Editing a minibinder against a Flavobacteriaceae response regulator

The target, a response regulator transcription factor or one domain of it: MLPIINTFIINEHQITAQAYKNILISNQKDLKLRLNTYVLNDISSTIENFKKSSSLPEYHLLILDTNVTFNSTDKINSIEKLCLFIKQKSPQTKLIITTSSKNNLRLINLLTRVNPDGLLVKSDITNLDLSSAIRRLLSGNPYYSSSVLKLFRKKIAQNIILDSIDTEILKELSNGSKMMELLKIIPLTKSGIEKRKRRLKQIFHTKTNSDRELVLSAKEQGFL

The starting binder, 89 residues long: QSEFNLDELLHDVVFFYVKIQRIRQNGGFSPRERRREISRLRRKLERRLRSASSSSSSSSSSSSSDDSELKPQFLALFRRFLSIFFFNF

In silico complex, binder last:
Amino acid sequence: MLPIINTFIINEHQITAQAYKNILISNQKDLKLRLNTYVLNDISSTIENFKKSSSLPEYHLLILDTNVTFNSTDKINSIEKLCLFIKQKSPQTKLIITTSSKNNLRLINLLTRVNPDGLLVKSDITNLDLSSAIRRLLSGNPYYSSSVLKLFRKKIAQNIILDSIDTEILKELSNGSKMMELLKIIPLTKSGIEKRKRRLKQIFHTKTNSDRELVLSAKEQGFL
Amino acid sequence: QSEFNLDELLHDVVFFYVKIQRIRQNGGFSPRERRREISRLRRKLERRLRSASSSSSSSSSSSSSDDSELKPQFLALFRRFLSIFFFNF
């Protein structure tokens, strides 16, 4: 008997969920696994099931799309809060996040705030990606799709390391914020922000001392 | 031996980057505990880099693939990235 893995697909788009289910089923032989695959379209009932200790089934693998609808008045009202709740209730469940976003800041935030076992950008997903993700996650290894890997390959090749303050400065500059507005948002002095901007301009190899050029270069290199 | 597993190394880089950022951003660790955990993760990743370097020099690294020709340079960039990442940001 092949090992049985309970896989839950949480996705409000039924056609997408069915496509993932079909891919998983078509790969069962190669994975040497029996994948019991369930589609859940209702976040509220999913949350309620996890709240009840007697309703905690063996969820081995959870594939969760970021494009799910939350009620803003609920306690669990974001993907980050949902993932934290799931991990607290079922720490052994392997969590795969799928997202349509290729935005590098969004991907970094998903990685750092959610800490998923796998992160897949939807445009990257092939049959091989899903089977590889399952194989790696069940072996205790993380899986990230090609857009995520390319982001980090660029960071390594360009020797670019940004902290949260650097990221916030870039975000505010991209929105047209001036020094006065930055001082309200960034927990630094004027000279501290100027020092950070100079470092960022060196990192992104801007030719002029222009904030506009910094933003354009950061965008071209995939940091905005 | 299979080809140099650059994607495997990149998966590890992403994973360790995330763990380190969460430790730095999480106030639940004392400064000593934080430094100890980051040091432990750094050593784990450095061991994987040495293993990847050894594997890349052993057999099919002579193939004409663009990535295989740049493997030693890319590993050097990885070591530099890790040094900056762990000590200087």
């Amino acid at each position: 008997m092949l090992p049985i893995i309970n896989t839950f697909i949480i996705n409000e788009h039924q056609i997408t969920a069915q496509a993932y289910k079909n891919i998983l089923i078509s790969n069962q032989k190669d994975l040497k696994l029996r994948l019991n695959t369930y589609v859940l379209n209702d976040i509220s009932s999913t949350i309620e099931n996890f709240k009840k200790s007697s309703s905690l089934p063996e969820y081995h693998l959870l594939i969760l799309d970021t494009n799910v609808t939350f009620n803003s008045t609920d306690k669990i009202n974001s993907i980050e809060k949902l993932c934290l709740f799931i991990k607290q209730k079922s720490p052994q469940t392997k969590l795969i996040i799928t997202t349509s976003s290729k935005n590098n800041l969004r991907l970094i935030n998903l990685l750092t705030r959610v800490n998923p076992d796998g992160l897949l950008v939807k445009s990257d997903i092939t049959n091989l990606d899903l089977s590889s993700a399952i194989r790696r996650l069940l072996s205790g290894n993380p899986y990230y799709s090609s857009s995520v890997l390319k982001l980090f390959r660029k960071k390594i090749a360009q020797n670019i390391i940004l902290d949260s303050i650097d990221t916030e400065i870039l975000k505010e500059l991209s929105n047209g914020s001036k020094m006065m507005e930055l001082l309200k948002i960034i927990p630094l002095t004027k000279s501290g922000i100027e020092k950070r901007k100079r470092r960022l301009k060196q990192i992104f190899h801007t030719k002029t001392n222009s904030d506009r050029e910094l933003v354009l270069s950061a965008k071209e290199q995939g940091f905005l | 031996q299979s080809e140099f597993n650059l994607d495997e190394l990149l998966h590890d880089v992403v994973f360790f980057y995330v763990k380190i950022q969460r430790i730095r951003q999480n106030g639940g660790f004392s400064p000593r505990e934080r430094r100890r955990e980051i040091s432990r993760l750094r050593r784990k990743l450095e061991r994987r880099l040495r293993s990847a370097s050894s594997s890349s020099s052993s057999s099919s690294s002579s193939s004409s693939s663009d990535d295989s020709e740049l493997k030693p340079q890319f590993l050097a960039l990885f070591r530099r990235f890790l040094s900056i990442f762990f000590f200087n940001f």

The site combines nonpolar target side chains (L111, L149, F152, I156), a loop carrying P142, Y143 and Y144, and polar residues such as T112, N115 and R136. The binder's first helix covers most of it, while its third helix meets target I156. All structures and outcomes here are computed, not measured.

1. Is H11F/D12A/I84N worth synthesizing for tighter binding? Probably not, since predicted binding is about the same. Binder H11 lies against target R136, Y143, Y144 and L149 and hydrogen-bonds to the Y144 backbone. Phenylalanine keeps those neighbours without the bond, so a ring may be enough. Binder positions 12 and 84 make little or no contact, and the starting design stays.

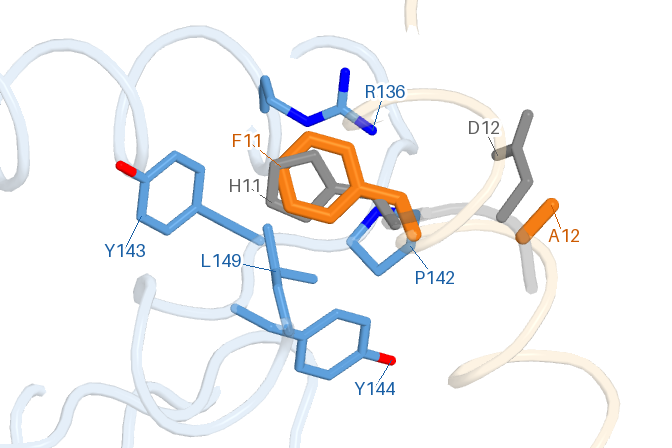
H11F/D12A, with old side chains gray, new ones orange, and target residues including R136, Y144 and L149 blue. In every panel, a dashed line is a polar contact in that particular model; a bond that most other predictions lack is treated as absent in the text.

2. Does R22Q/L77K/F81W gain affinity? No, predicted affinity hardly moves, and the edits are dropped. Binder R22 hydrogen-bonds to the backbone of target T112 and R113. Glutamine keeps the T112 bond and trades the other for N115, perhaps an even exchange. On the third helix, W81 meets target I156 as phenylalanine does, and K77 only grazes the target.

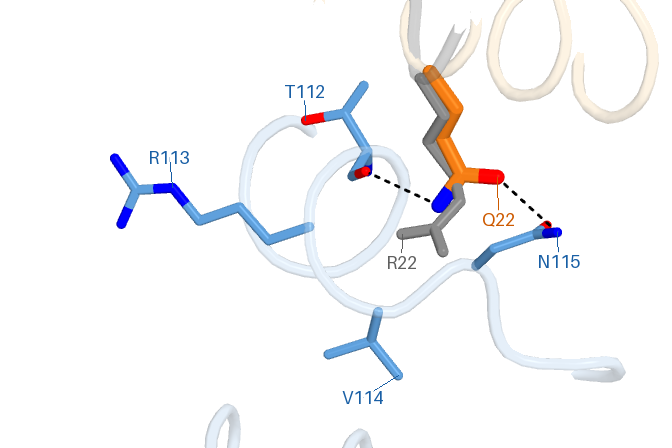
R22Q beside target T112, R113 and N115.

3. How does F15R/I84D/F85V stack up against the best design so far? It is predicted to come out ahead, and all three edits carry forward. Binder R15 still rests on target P142, so that contact needs no aromatic ring. D84 turns a glancing touch with target N159 into a hydrogen bond, which isoleucine's side chain cannot form, and V85 now brushes target I161. No single edit can claim the gain.

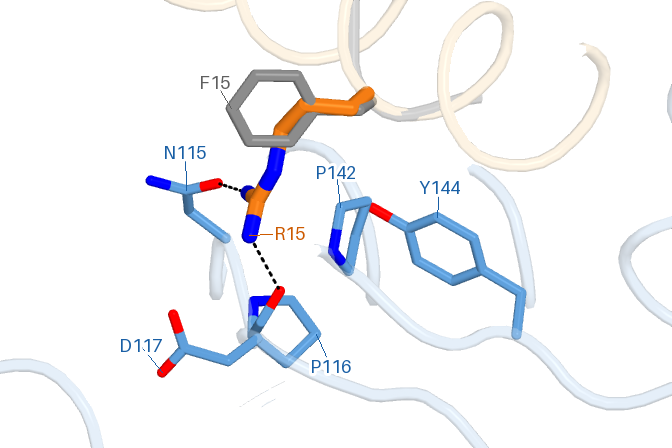
F15R near target N115, D117 and P142.

4. Does L6D/H11F/V14I do anything to binding? Not really; it is modelled as neutral and is not kept. Binder V14 sits among target L111, Y144 and F152, and the slightly larger isoleucine retains the aromatic partners while losing L111. F11 again preserves histidine's packing, and binder position 6 has no lasting contact either way.

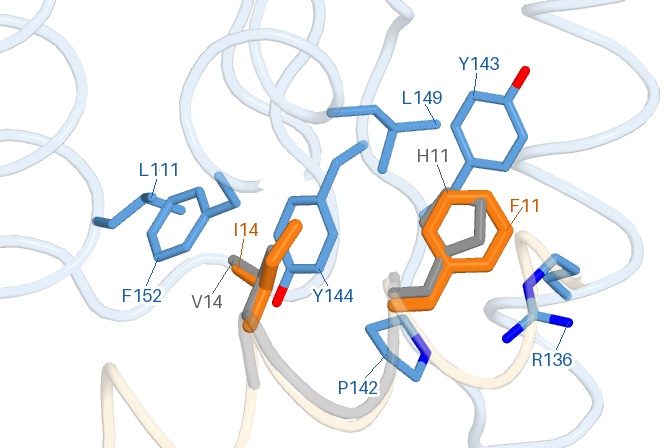
H11F/V14I among target L111, Y144, L149 and F152.

5. Where does V14K/V85K stand relative to the best design so far? Far behind in predicted binding, so it is discarded. The binder cannot be placed reliably, leaving no new contacts to read. Burying a charge in valine's nonpolar niche at position 14 is a plausible cause, though the peripheral V85K may contribute.

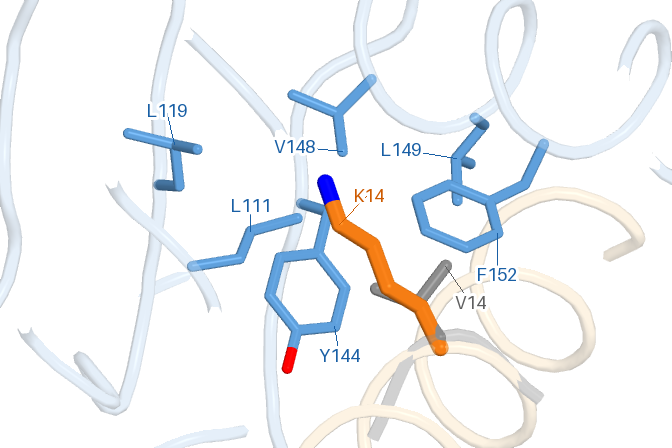
V14K laid onto the earlier design's pose, near target L111, Y144 and F152.

6. Is D12M/F78M tolerated without loss of affinity? Yes, predicted affinity holds about level, and the best design so far stands. Binder M12 has no stable partner, and M78 touches target I156 more lightly than phenylalanine. Binder V13 and Y17 gain nonpolar contacts, possibly offsetting the loss of D7's salt bridge to target R153 and D84's hydrogen bond.

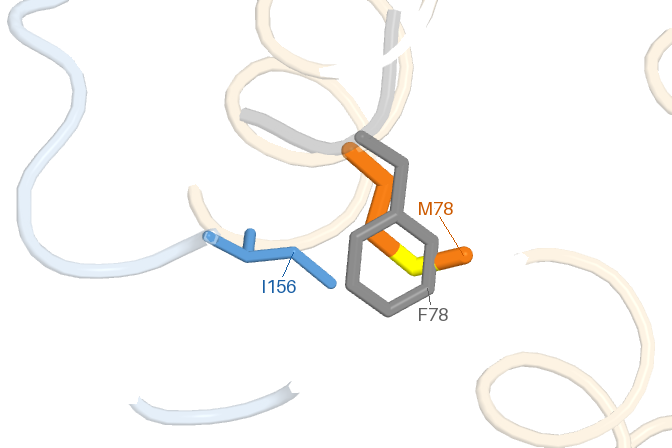
F78M beside target I156, with the old binder laid onto the new pose.

7. Would R15K/Y17H be worth making for a tighter grip? No, it is predicted to bind worse. Binder K15 adds hydrogen bonds to target N115 and the P116 backbone. The smaller H17 keeps target F152 but loses K155, which binder F81 also leaves. The lost packing may outweigh the new bonds, although neither edit is tested alone.

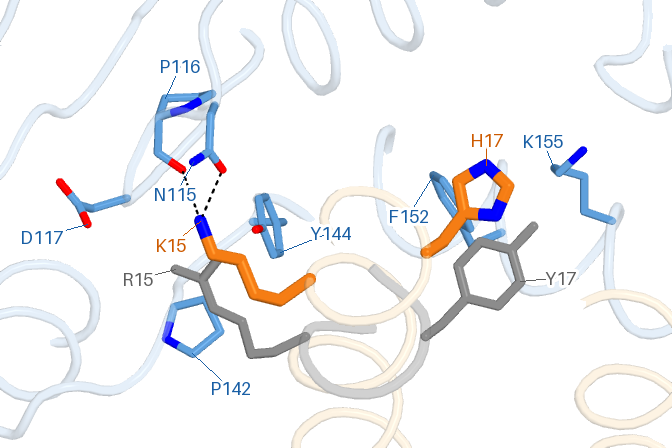
R15K/Y17H with target N115, P116, F152 and K155.

8. Does L10F/H11Y/F89V raise affinity? No, predicted affinity falls sharply. Binder F10 keeps leucine's target partners, L149 and R153, and adds F152 and I156. Y11 loses target Y143 and the Y144 backbone bond, while binder position 89 stays out of contact. Two enlarged neighbours may crowd the interface, but the contacts do not clearly explain so large a drop.

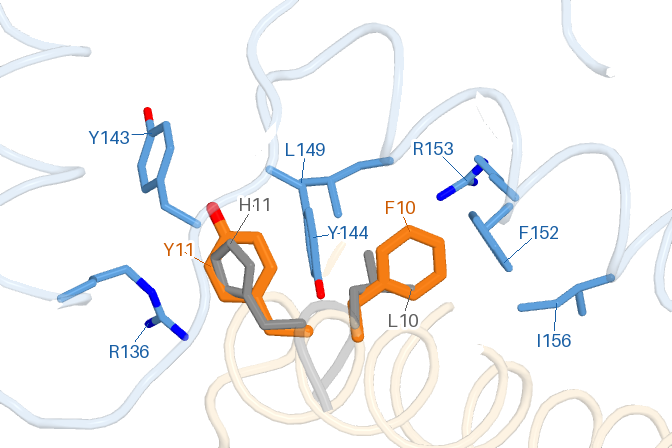
L10F/H11Y near target Y144, L149 and F152, with the old binder laid onto the new pose.

9. How does H11M/V18S compare with the best design so far? It is computed to fall far behind. Binder M11 gains target P142 but loses L149 and the backbone bond, while S18 swaps packing against target L111 for a hydrogen bond to N115. The binder shifts, and its R22 leaves target T112. Together the edits seem to remove nonpolar support that seats the first helix.

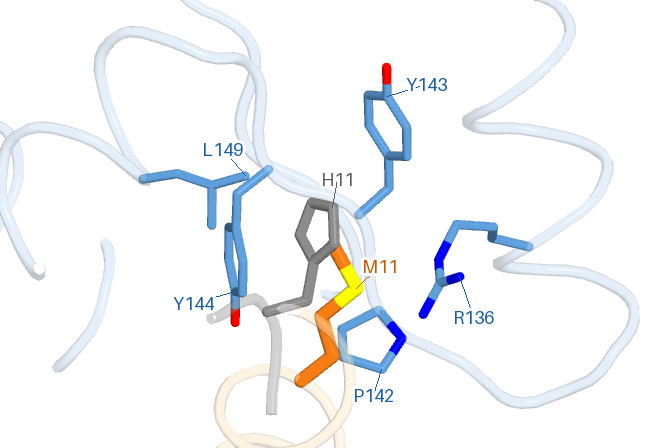
H11M among target R136, P142, Y144 and L149.

10. Does H11F/V14I/V18I change binding at all? Not appreciably in the prediction, so nothing is carried over. Binder F11 and I14 behave as in trial 4, and I18 keeps target L111 while reaching N115. Modest nonpolar replacements appear acceptable along this face of the helix.

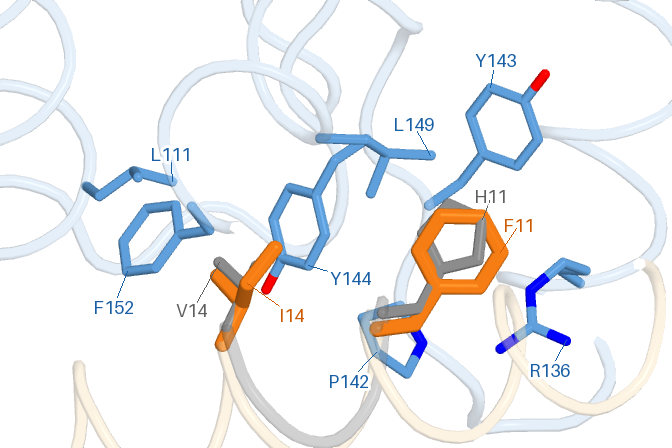
H11F/V14I facing target L111, Y143, Y144 and F152.

11. Where does R22H/R80Y land relative to the best design so far? Level in predicted binding, so it does not replace it. Binder H22 preserves arginine's backbone bonds but no longer lies against target T112, and Y80 gains packing with target I160. The binder shifts, losing D84's hydrogen bond while Q25 finds one with target T112, so the changes may cancel.

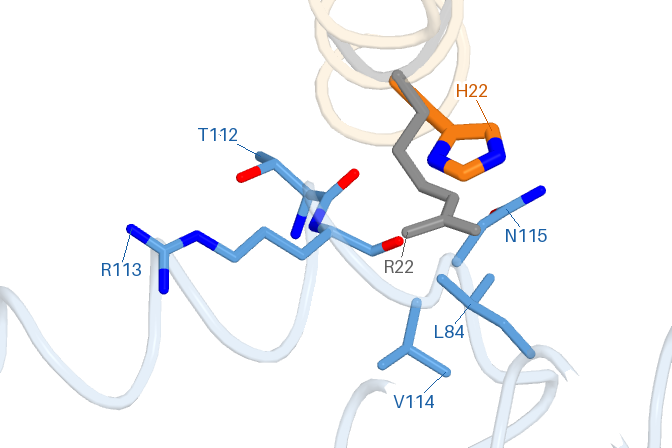
R22H near target T112, R113 and N115, with the old binder laid onto the new pose.

12. Can the binder take V13P/Y17F/R22G without losing affinity? No, the predicted loss is large, and no trustworthy bound arrangement emerges. All three edits lie in the first helix, and both proline and glycine tend to destabilize helices. Glycine also removes the side chain that bonds to target T112 and R113. The effect of losing binder Y17's hydroxyl cannot be separated out.

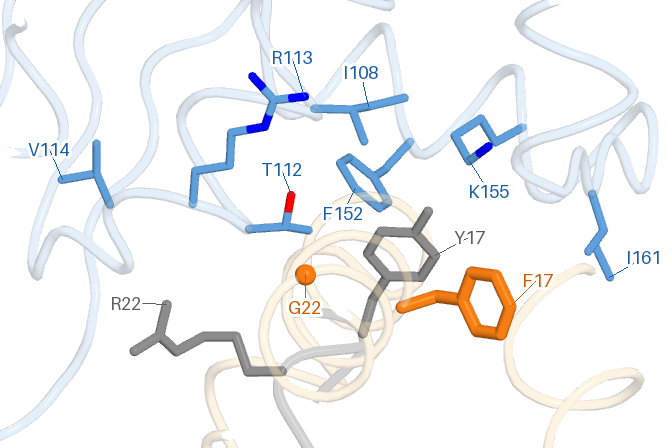
Y17F/R22G laid onto the earlier design's pose, near target T112, R113, F152 and K155.

13. Does L10A/R80K merit synthesis for tighter binding? No, it is expected to bind more weakly. Binder A10 keeps target L149 but no longer reaches R153, and K80 loses a faint touch with target N159. The binder moves, giving up F81's contact with target K155 and D84's hydrogen bond. Alanine may be too short to brace the helix.

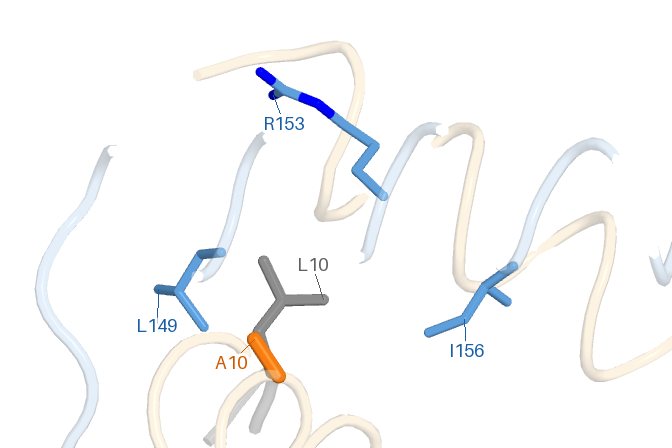
L10A beside target L149, R153 and I156.

14. Does H11D/V13F/V14Y improve affinity? No, predicted binding is far worse, with no dependable placement to inspect. Aspartate puts a charge where binder H11's ring packs, tyrosine demands much more room than V14, and F13 adds bulk near target I156. Any of these could spoil the fit.

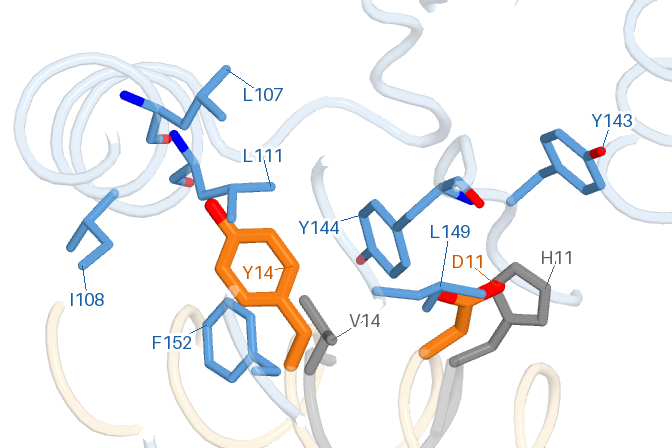
H11D/V14Y laid onto the earlier design's pose, among target L111, Y144, L149 and F152.

15. How does V14I/R22E/L77V measure up to the best design so far? It trails in predicted binding. Binder I14 keeps valine's partners and V77 gains packing with target I156 and I160, but the binder shifts and E22 trades arginine's backbone bonds for one to target N115. Unlike arginine, glutamine and histidine, charged glutamate cannot donate a hydrogen bond to a backbone carbonyl, which makes it a reasonable suspect.

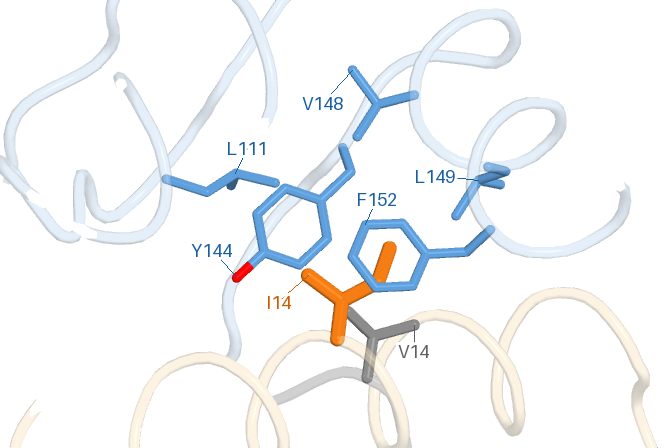
V14I among target L111, Y144 and F152.

16. Does H11F/F78V have any effect on binding? Yes, it strengthens predicted binding, and both edits are kept. Binder F11 retains histidine's packing without its hydrogen bond. The smaller V78 still meets target I156, and binder F74 joins it, while salt bridges from binder D7 and E8 disappear. Earlier variants containing H11F come out level, so repacking around I156 may be what helps, but F78V is never tested alone.

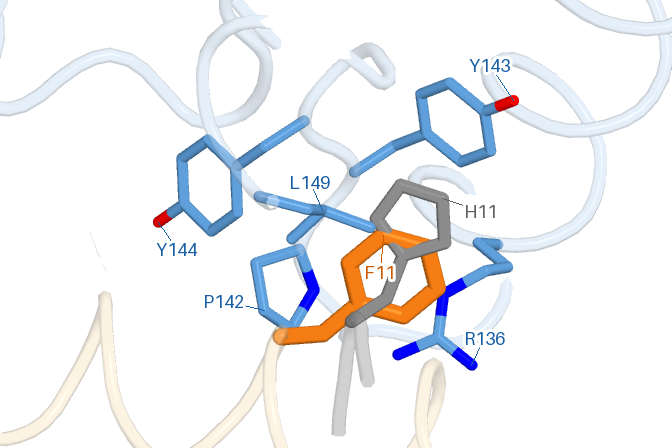
H11F against target R136, Y143, Y144 and L149.

The best design overall, H11F/F15R/F78V/I84D/F85V, has a confidently modelled interface and is predicted to bind far better than the start: QSEFNLDELLFDVVRFYVKIQRIRQNGGFSPRERRREISRLRRKLERRLRSASSSSSSSSSSSSSDDSELKPQFLALVRRFLSDVFFNF

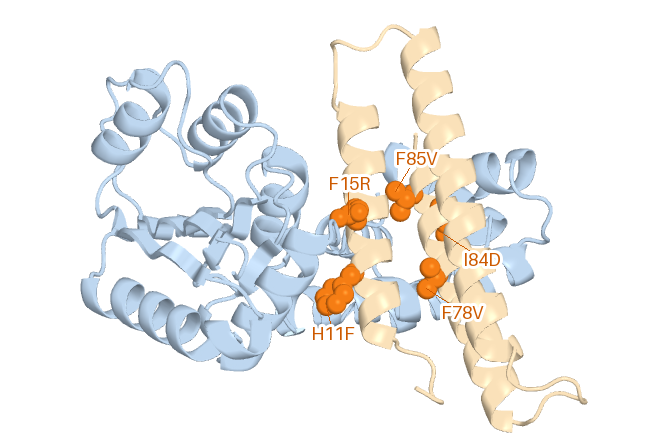
The final complex, with the target pale blue, the binder pale orange and side chains that differ from the start as orange spheres.

What does this target want from a binder? The predictions favor an unbroken first helix with a closely fitted nonpolar face: leucine at 10, phenylalanine or histidine at 11, and valine or isoleucine at 14 and 18, covering target L111, Y144, L149 and F152. Around that face they favor binder R15 against the target loop, Y17 reaching target K155, and a hydrogen-bond donor at 22. On the third helix, they favor nonpolar side chains at 74, 78 and 81 around target I156, with D84 offering an apparently dispensable bond to target N159.

Because the edits come in groups, the warnings are inferences: avoid charge or much added bulk at binder positions 11 and 14, a large size change at 10, serine at 18, glutamate at 22, and proline or glycine within the first helix.